# A nanobody against an ABM domain-containing protein

The target was an ABM domain-containing protein from the Terrabacteria group.

Target sequence: MSLTVNLYYTGKNRSARKFAEEMESSGVADRIRKEPGNEKYEYFIPLDDPETILLIDSWKNQESLDAHHASPMMQELADLRKKYDLHMRVERYISDENGIPSSDQKFIRK

Starting nanobody, numbered sequentially along the chain: EVQLVESGGGLVQAGGSLRLSCVASGITVSKNDMAWYRQPPGNERDWVATIIDDKTVYADSVKGRFTVSRDNAKNTLYLQMNSLEPEDTATYYCWDFEKNIWGQGTLVTVSS

Here is the predicted structure of the unmutated complex.
């Protein structure tokens, strides 16, 4: 069952934004996206909070997430989080295996 | 060009031992962070073990039975598998974290 973790990074002076930019430019984010079982690794900015970056971080199952936690990218993440003085809160979700109900399709503009 | 080639798989009885090899070219095994994965028949790939520098981390299902090591002179990563059980039956793959590449796999079959 797929897992999604929302990580809200908060810093000062746009440091969370700079962190996300360095994750992309260094190639660390791309390496994480290529890890077996990664399904999503995307950064977002809340419209009314420029000091926060949301990471949507999805994995095929808990074992894939455990492998990621054992990966060398975790130390690179820890170093960057310290460099930019970031603090985090975390939300964890399990995916709905049935997906979007067909009755909801009429509300989705294509 | 980077290439990983697994070998050493075969048929073994439960309780037995087997050593797998992953010979690398285009990367230096002693300097790269690497992992072993396995794919049981009809199932998804499962993480087995990771080696970062000289530190090793194991999945709970293999902890205490499997050991990862390196031979720098042969540019080879090893997986020593002891006390093998039928549920260890799988195709075993090595993985390189820097290049994000797999080997072709080597089949291990554990019979009861």
């Amino acid at each position: 069952m797929s897992l999604t973790v929302n990580l809200y990074y908060t810093g000062k002076n746009r440091s969370a934004r700079k962190f996300a930019e360095e994750m992309e430019s260094s190639g660390v984010a791309d390496r994480i996206r290529k890890e077996p079982g990664n399904e999503k690794y995307e950064y977002f900015i809340p419209l009314d909070d420029p000091e926060t970056i949301l990471l949507i971080d999805s994995w095929k199952n808990q074992e894939s997430l455990d492998a990621h936690h054992a990966s060398p990218m975790m130390q690179e993440l820890a170093d960057l989080r310290k460099k930019y003085d970031l603090h985090m809160r975390v939300e964890r979700y399990i995916s709905d295996e049935n997906g979007i109900p067909s009755s909801d399709q009429k509300f989705i503009r294509k | 060009e980077v290439q990983l080639v697994e070998s050493g798989g075969g048929l073994v009885q439960a309780g037995g031992s087997l050593r797998l090899s992953c010979v690398a070219s285009g990367i230096t095994v002693s300097k790269n962070d690497m992992a072993w994965y396995r794919q049981p028949p009809g199932n998804e790939r499962d993480w087995v073990a990771t080696i970062i520098d000289d530190k090793t981390v194991y999945a709970d299902s293999v902890k205490g039975r499997f050991t990862v090591s390196r031979d720098n002179a042969k540019n080879t990563l090893y997986l020593q598998m002891n006390s093998l059980e039928p549920e260890d039956t799988a195709t075993y793959y090595c993985w390189d974290f820097e290049k994000n590449i797999w080997g072709q796999g080597t089949l291990v079959t554990v019979s009861s």

All structures and binding outcomes here were computed, and none was measured in an experiment.

## CDR3 and the target helices

Trial 1 made F97L and N100L in the binder's CDR3, and predicted binding was much weaker. F97 had packed against target S71, P72 and M73, while N100 had rested on target K34. The variant could not be placed on the target with confidence. Leucine is hydrophobic but lacks a flat ring, which may have mattered at 97, although either mutation could have been responsible.

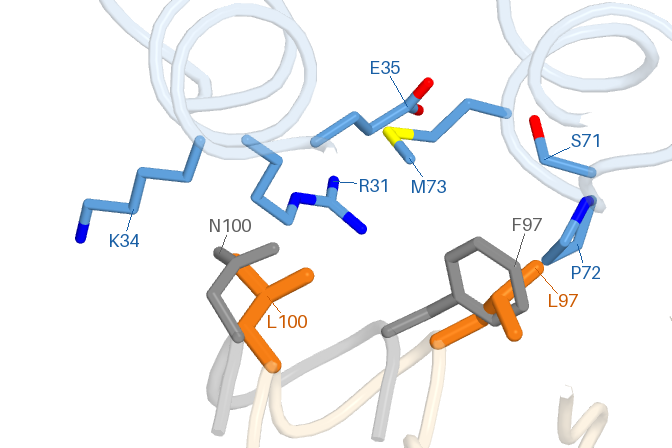
F97L and N100L near target K34, S71, P72 and M73, with old side chains in gray, new ones in orange and target residues in blue. Each close-up shows one of several predicted models, with close polar atoms joined by dashes; the discussion ignores those that don't recur across predictions.

Trial 2 changed the same positions with F97Y and N100A, and the design was predicted to bind better. Y97 kept a ring against target S71 and P72, though it no longer touched M73, and A100 still packed on K34. Aromatic rings often stack well on proline, and alanine can sit against the hydrocarbon stem of a lysine without burying a polar group. Both mutations were carried into the running best.

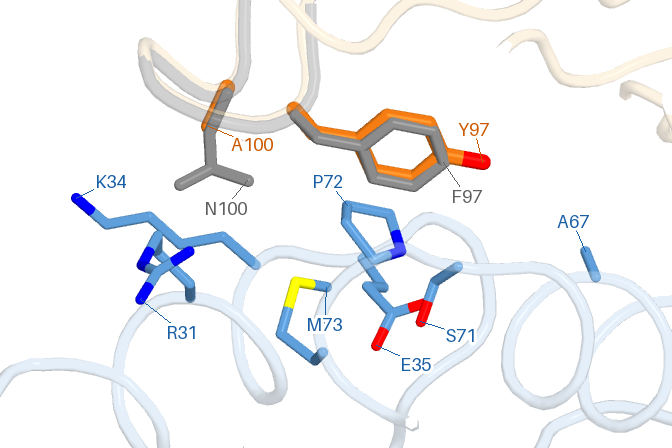
F97Y and N100A beside target K34, S71, P72 and M73.

With E98D and A100K in trial 3, predicted affinity was far lower. E98 had only grazed target R31, A100 had packed on K34, and no reliable pose remained. A lysine at 100 would bring positive charge toward both of those basic residues, so repulsion was plausible, though shortening the acid at 98 may also have contributed.

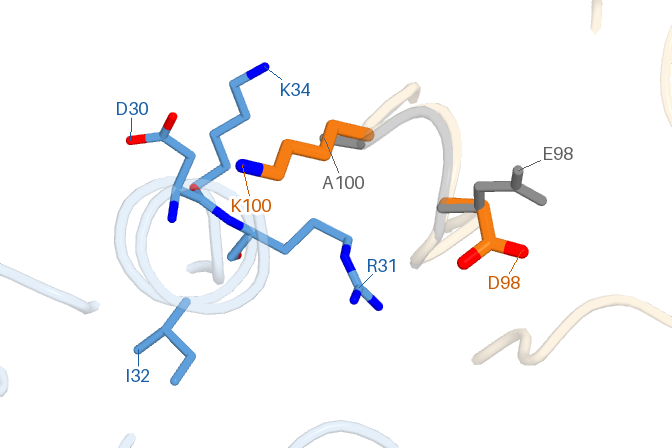
A100K and E98D laid onto the earlier pose, near target R31 and K34.

Trial 4 paired Y97A with A100R and was expected to give a weaker binder. The nanobody adopted a different pose. A97 touched target A70 instead of S71 and P72, while R100 left K34 to pack on Q75 and hydrogen-bond to it. That new bond belonged to a rearranged interface and apparently did not make up for what was lost.

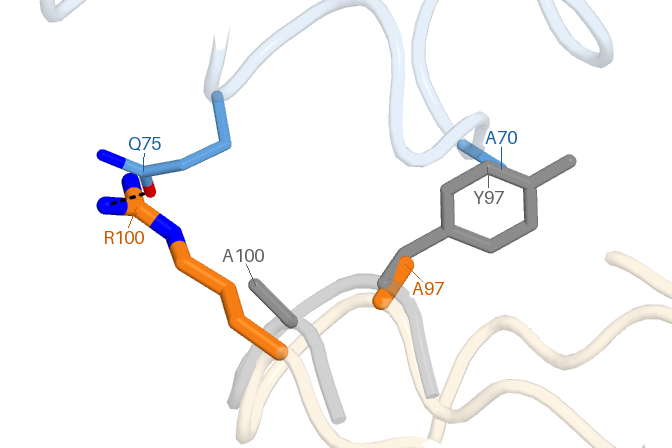
Y97A and A100R with target A70 and Q75, the old binder laid onto the new pose.

## The residues around target P72

Trial 5 combined D33F in CDR1, I52V in CDR2 and Y97F, and the design was predicted to bind worse. F33 packed on target P72 as the aspartate had, and F97 regained M73. However, I52 had packed on S71 and P72, whereas the shorter V52 only brushed A70 and P72. Looser packing there was one possible cause, but the three mutations could not be separated.

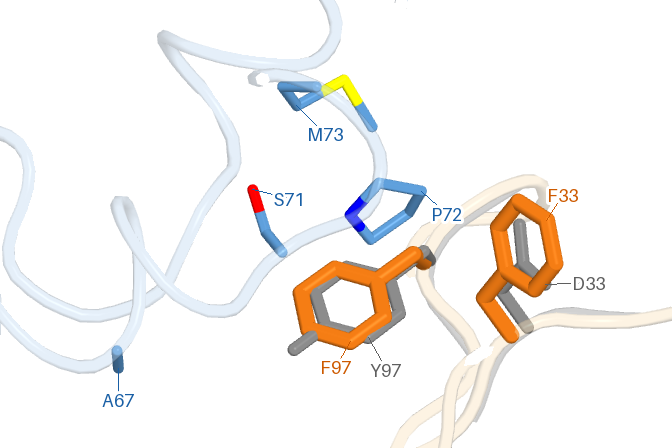
Y97F and D33F around target S71, P72 and M73.

In trial 6, D33V and Y97I made predicted binding much weaker. Both original residues had packed on target P72, and the variant had no dependable pose. Valine and isoleucine branch close to the backbone, so they may have fitted poorly around the proline despite being hydrophobic.

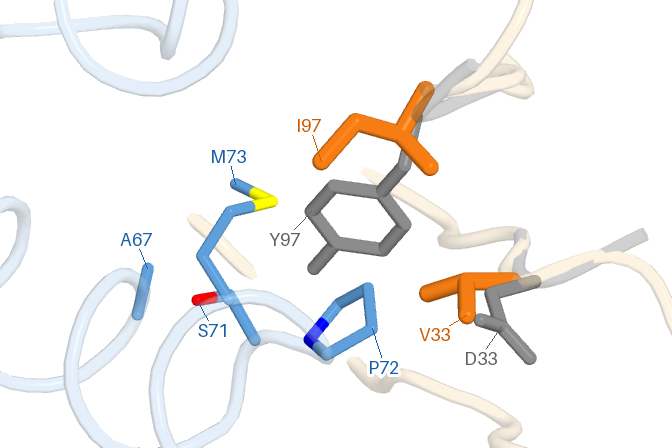
Y97I and D33V laid onto the earlier pose, near target S71, P72 and M73.

Trial 7 introduced D33W and Y97L, and predicted affinity was again far lower. The contacts of D33 with target P72, and of Y97 with S71 and P72, gave way to an uncertain placement. Leucine at 97 had now accompanied this result twice, suggesting that a ring at 33 could not stand in for one at 97. The bulk of W33 might also have been a problem.

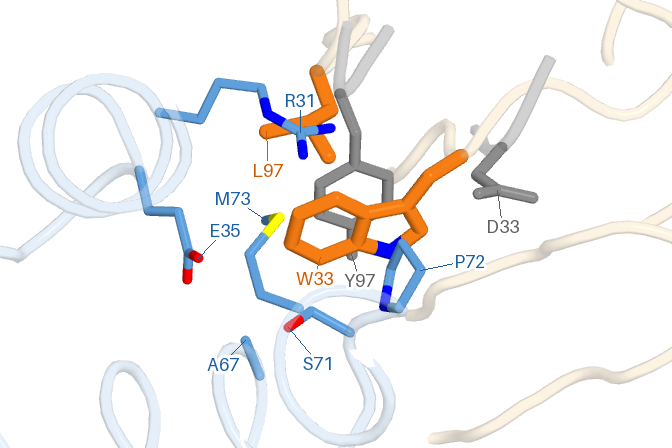
Y97L and D33W near target E35, S71, P72 and M73.

Y97W and K99S, in trial 8, left predicted binding about the same. W97 preserved the packing on target S71 and P72 and also reached E35. Position 99 made no lasting contact as either lysine or serine. A larger ring therefore seemed to be tolerated here, but brought no evident advantage, and the running best stayed as it was.

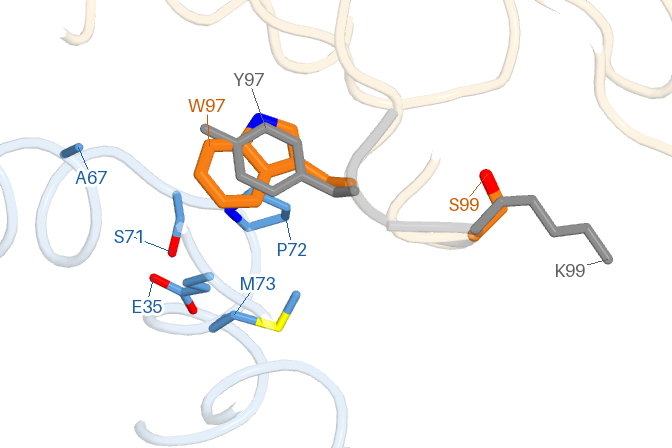
Y97W and K99S, with target E35, S71, P72 and M73.

Trial 9 made I52M and K99T, and the result was expected to be a stronger binder. M52 packed on target P72, giving up the contact that isoleucine had made with S71, and T99 had no stable contact, like the lysine before it. Meanwhile, the unchanged Y97 gained packing on M73. Flexible, unbranched methionine may have let this patch settle more closely, although an indirect effect of T99 was also possible. Both mutations joined the running best.

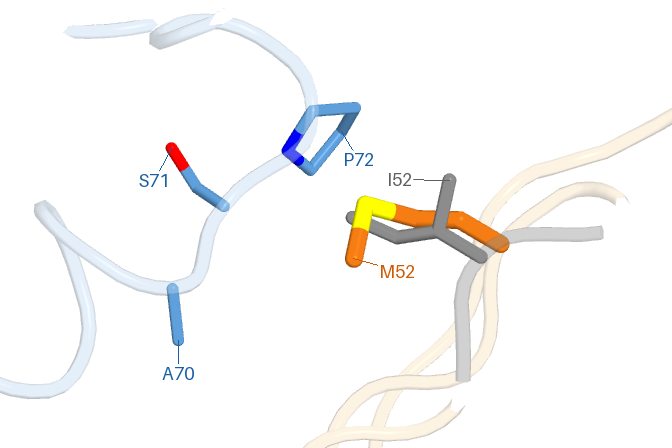
I52M beside target A70, S71 and P72.

Trial 10 brought together D33L, T50I and Y97R, and the design was predicted to bind far worse. D33 had packed on target P72, T50 had lightly touched A70 and P72, and Y97 had covered S71, P72 and M73. No confident arrangement replaced these contacts. Arginine's charged tip seemed a poor match for this uncharged patch, though the other two mutations also altered the surface facing P72.

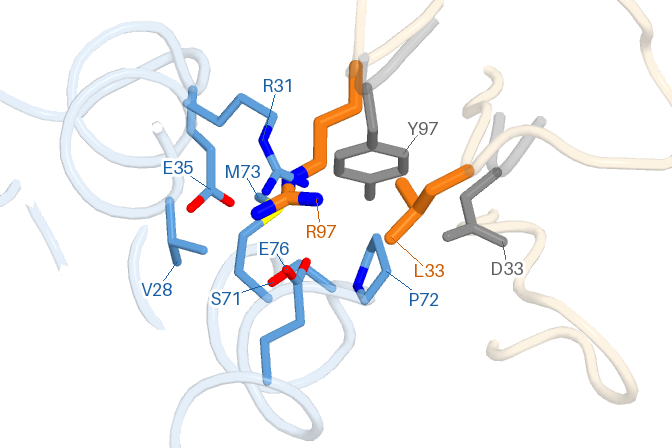
Y97R and D33L laid onto the earlier pose, near target S71, P72 and M73.

Predicted binding was also much weaker with D33E and Y97D in trial 11. The variant lacked a reliable pose, so the former packing of both positions on target P72 could not be traced. D33E only lengthened an acid, whereas Y97D replaced the ring against S71, P72 and M73 with a short, charged group. The latter was the likelier cause on chemical grounds.

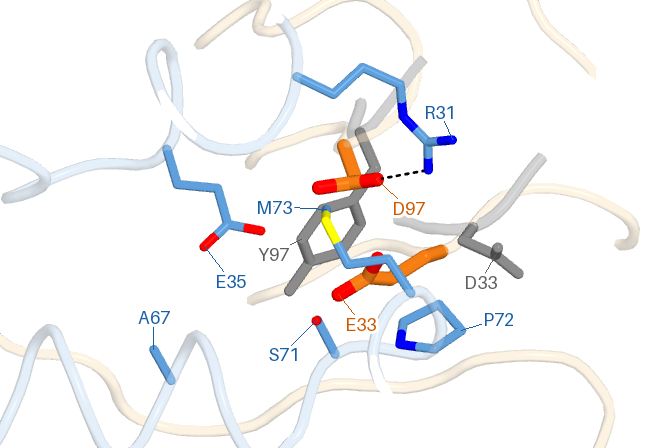
Y97D and D33E near target E35, S71, P72 and M73.

Trial 12 tested M52L, V57L and Y97K, and predicted affinity was far lower. M52 had packed on target P72 and V57 on A70, close to the patch covered by Y97, but the new complex could not be modelled with confidence. The two leucines kept CDR2 hydrophobic, while lysine removed the ring at 97 and added a charge that would be costly to bury.

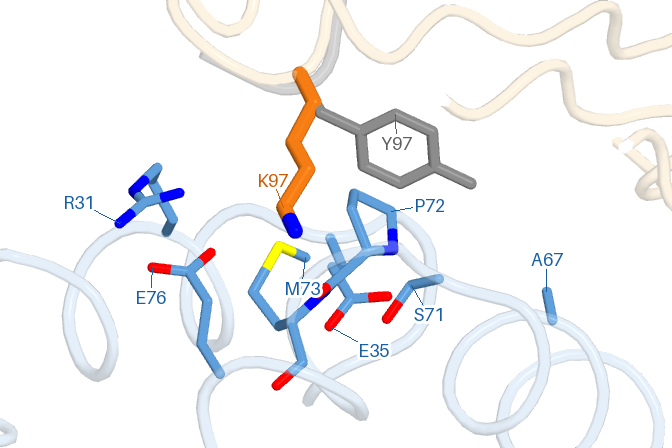
Y97K laid onto the earlier pose, near target S71, P72 and M73.

V57I and Y97R, in trial 13, were expected to make a much weaker binder. The packing of V57 on target A70 and of Y97 on S71, P72 and M73 was replaced by no trustworthy pose. V57I added just one carbon, and arginine at 97 had fared similarly with different partners in trial 10, so suspicion fell mainly on Y97R.

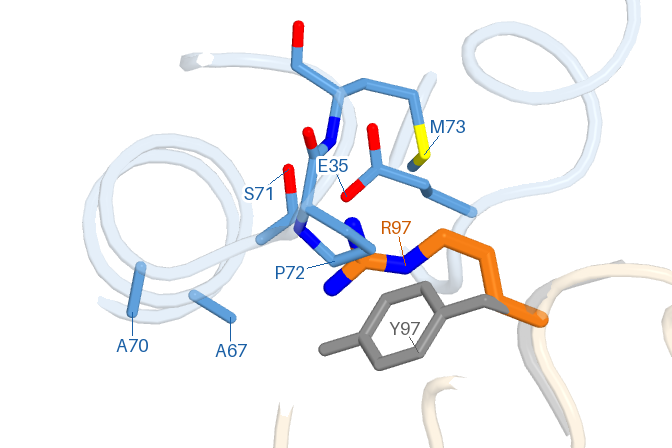
Y97R laid onto the earlier pose, near target A70, S71, P72 and M73.

Trial 14 combined D33N with Y97W, and the design was predicted to bind worse. N33 still packed on target P72. W97 kept S71 and P72 and reached E35, as in trial 8, but lacked the M73 contact that Y97 had since acquired. This could explain why tryptophan now fell short, although D33N and the changed residues at 52 and 99 complicated the comparison.

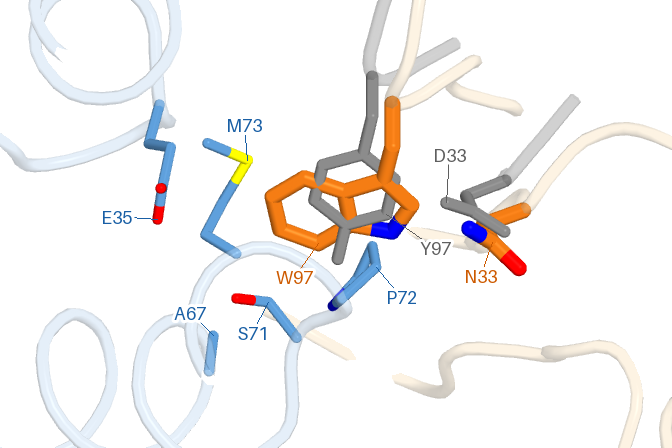
Y97W and D33N around target E35, S71, P72 and M73.

## The CDR loops from target K34 to P72

With N32H, M52F and A100Q in trial 15, predicted binding was much weaker. N32 had made no steady contact, M52 had packed on target P72 and A100 on K34. The variant's placement was uncertain even though Y97 was still present. Both contacting residues had grown larger, so crowding at either site was a reasonable guess.

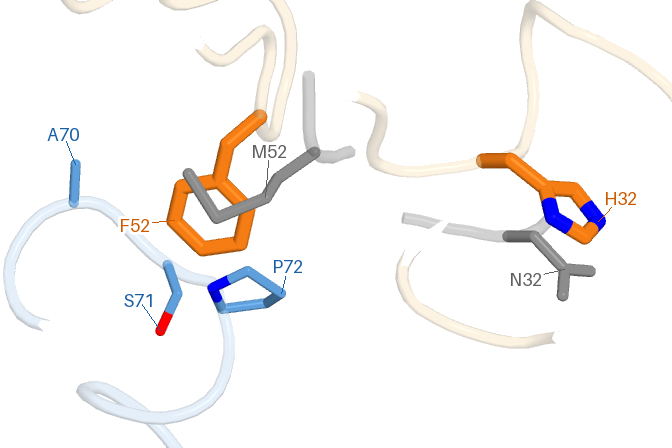
M52F and N32H, with target A70, S71 and P72.

Trial 16 made N32R, D33N and V57P, and predicted affinity was higher. R32 had no sustained target contact, N33 packed on P72 as D33 had, and P57 took over valine's packing on A70. These unchanged contacts did not explain the gain. Asparagine may have helped by removing a charge beside P72, or proline by stiffening the backbone, but neither was tested alone. All three mutations entered the running best.

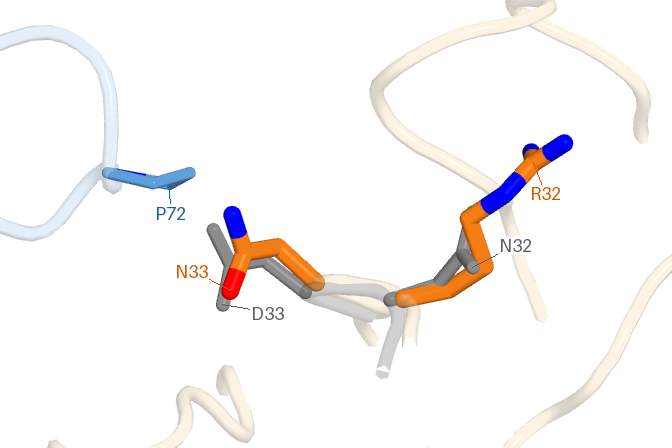
D33N and N32R, with target P72.

Trial 17 introduced N33Y, W95F and Y97M, and the design was predicted to bind far worse. N33 had packed on target P72, W95 on E35 and P36, and Y97 on S71, P72 and M73. No confident pose emerged. The mutations shrank the ring facing one target proline and removed a ring facing the other, which may have loosened two anchors at once.

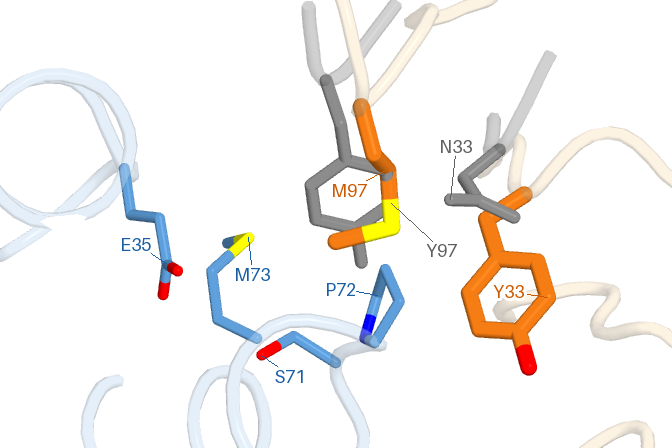
Y97M and N33Y near target E35, S71, P72 and M73.

In trial 18, T50K and A100F gave what was expected to be a much weaker binder. T50 had only skimmed target A70 and P72, A100 had packed on K34, and the variant could not be positioned reliably. Lysine brought a long, charged chain toward a nonpolar patch, and phenylalanine put a large ring where a methyl group had sufficed. Either could have disrupted the fit.

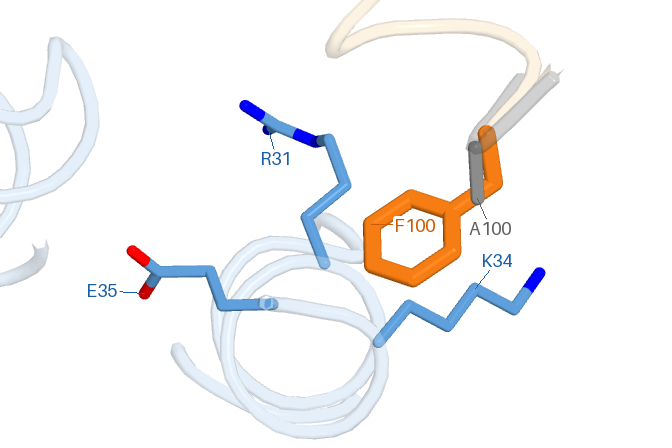
A100F laid onto the earlier pose, near target R31, K34 and E35.

Trial 19 made R32S, N33D and A100Q, and predicted affinity was far lower. Position 32 still had no steady contact, and D33 packed on target P72 as N33 had. Q100 kept the packing on K34 and added a hydrogen bond to the backbone of target R31, but Y97 lost M73. The longer residue at 100 may have shifted CDR3, although the restored charge at 33 or the loss of R32 could also have mattered.

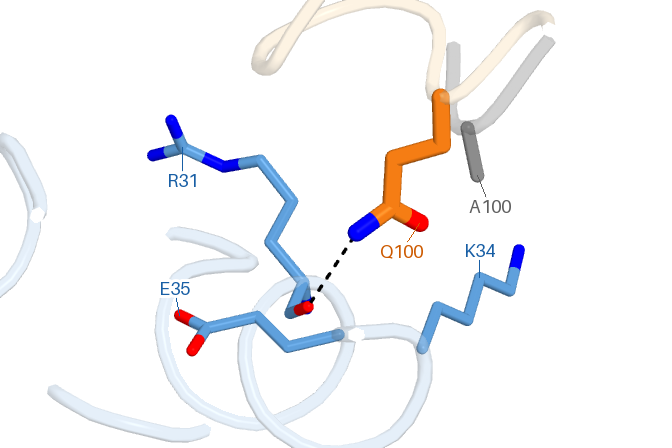
A100Q beside target R31, K34 and E35.

## What this target wants from a binder

The best design overall came from trial 16. It carried N32R, D33N, I52M, V57P, F97Y, K99T and N100A, had a confidently modelled interface, and was predicted to bind far better than the starting nanobody.

Final sequence: EVQLVESGGGLVQAGGSLRLSCVASGITVSKRNMAWYRQPPGNERDWVATIMDDKTPYADSVKGRFTVSRDNAKNTLYLQMNSLEPEDTATYYCWDYETAIWGQGTLVTVSS

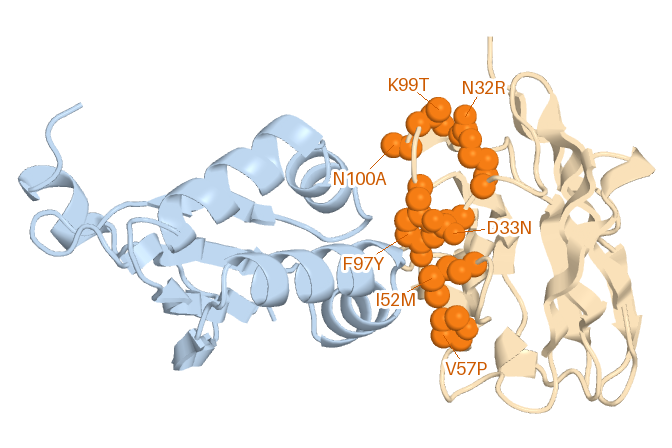
The whole final complex, with the target in pale blue, the binder in pale orange and the side chains that differ from the start as orange spheres.

The predictions favored packing around two target prolines. Binder Y97, M52 and N33 surrounded P72, with Y97 also covering S71 and M73. Binder W95, Y37 and W102 packed on P36, and W95 also touched E35. Binder W47 lay against A67 and A70, P57 against A70, and E44 formed a salt bridge with K60. The framework residues among these were never mutated, so their importance was inferred from contacts alone.

The clearest preference was for an aromatic ring at binder position 97, with tyrosine in every improved design. At 100, the predictions favored a small alanine against target K34. They also favored flexible methionine at 52, neutral asparagine at 33 and proline at 57, though each arrived with other mutations and could not be credited alone.

The choices to avoid, by these predictions, were aliphatic or charged residues at 97 and large or positively charged ones at 100. Bulky hydrophobic residues at 33 and longer side chains at 50 appeared only in designs predicted to bind worse, always alongside other suspect changes. New hydrogen bonds from position 100 were not enough when the packing on target S71, P72 and M73 was disturbed.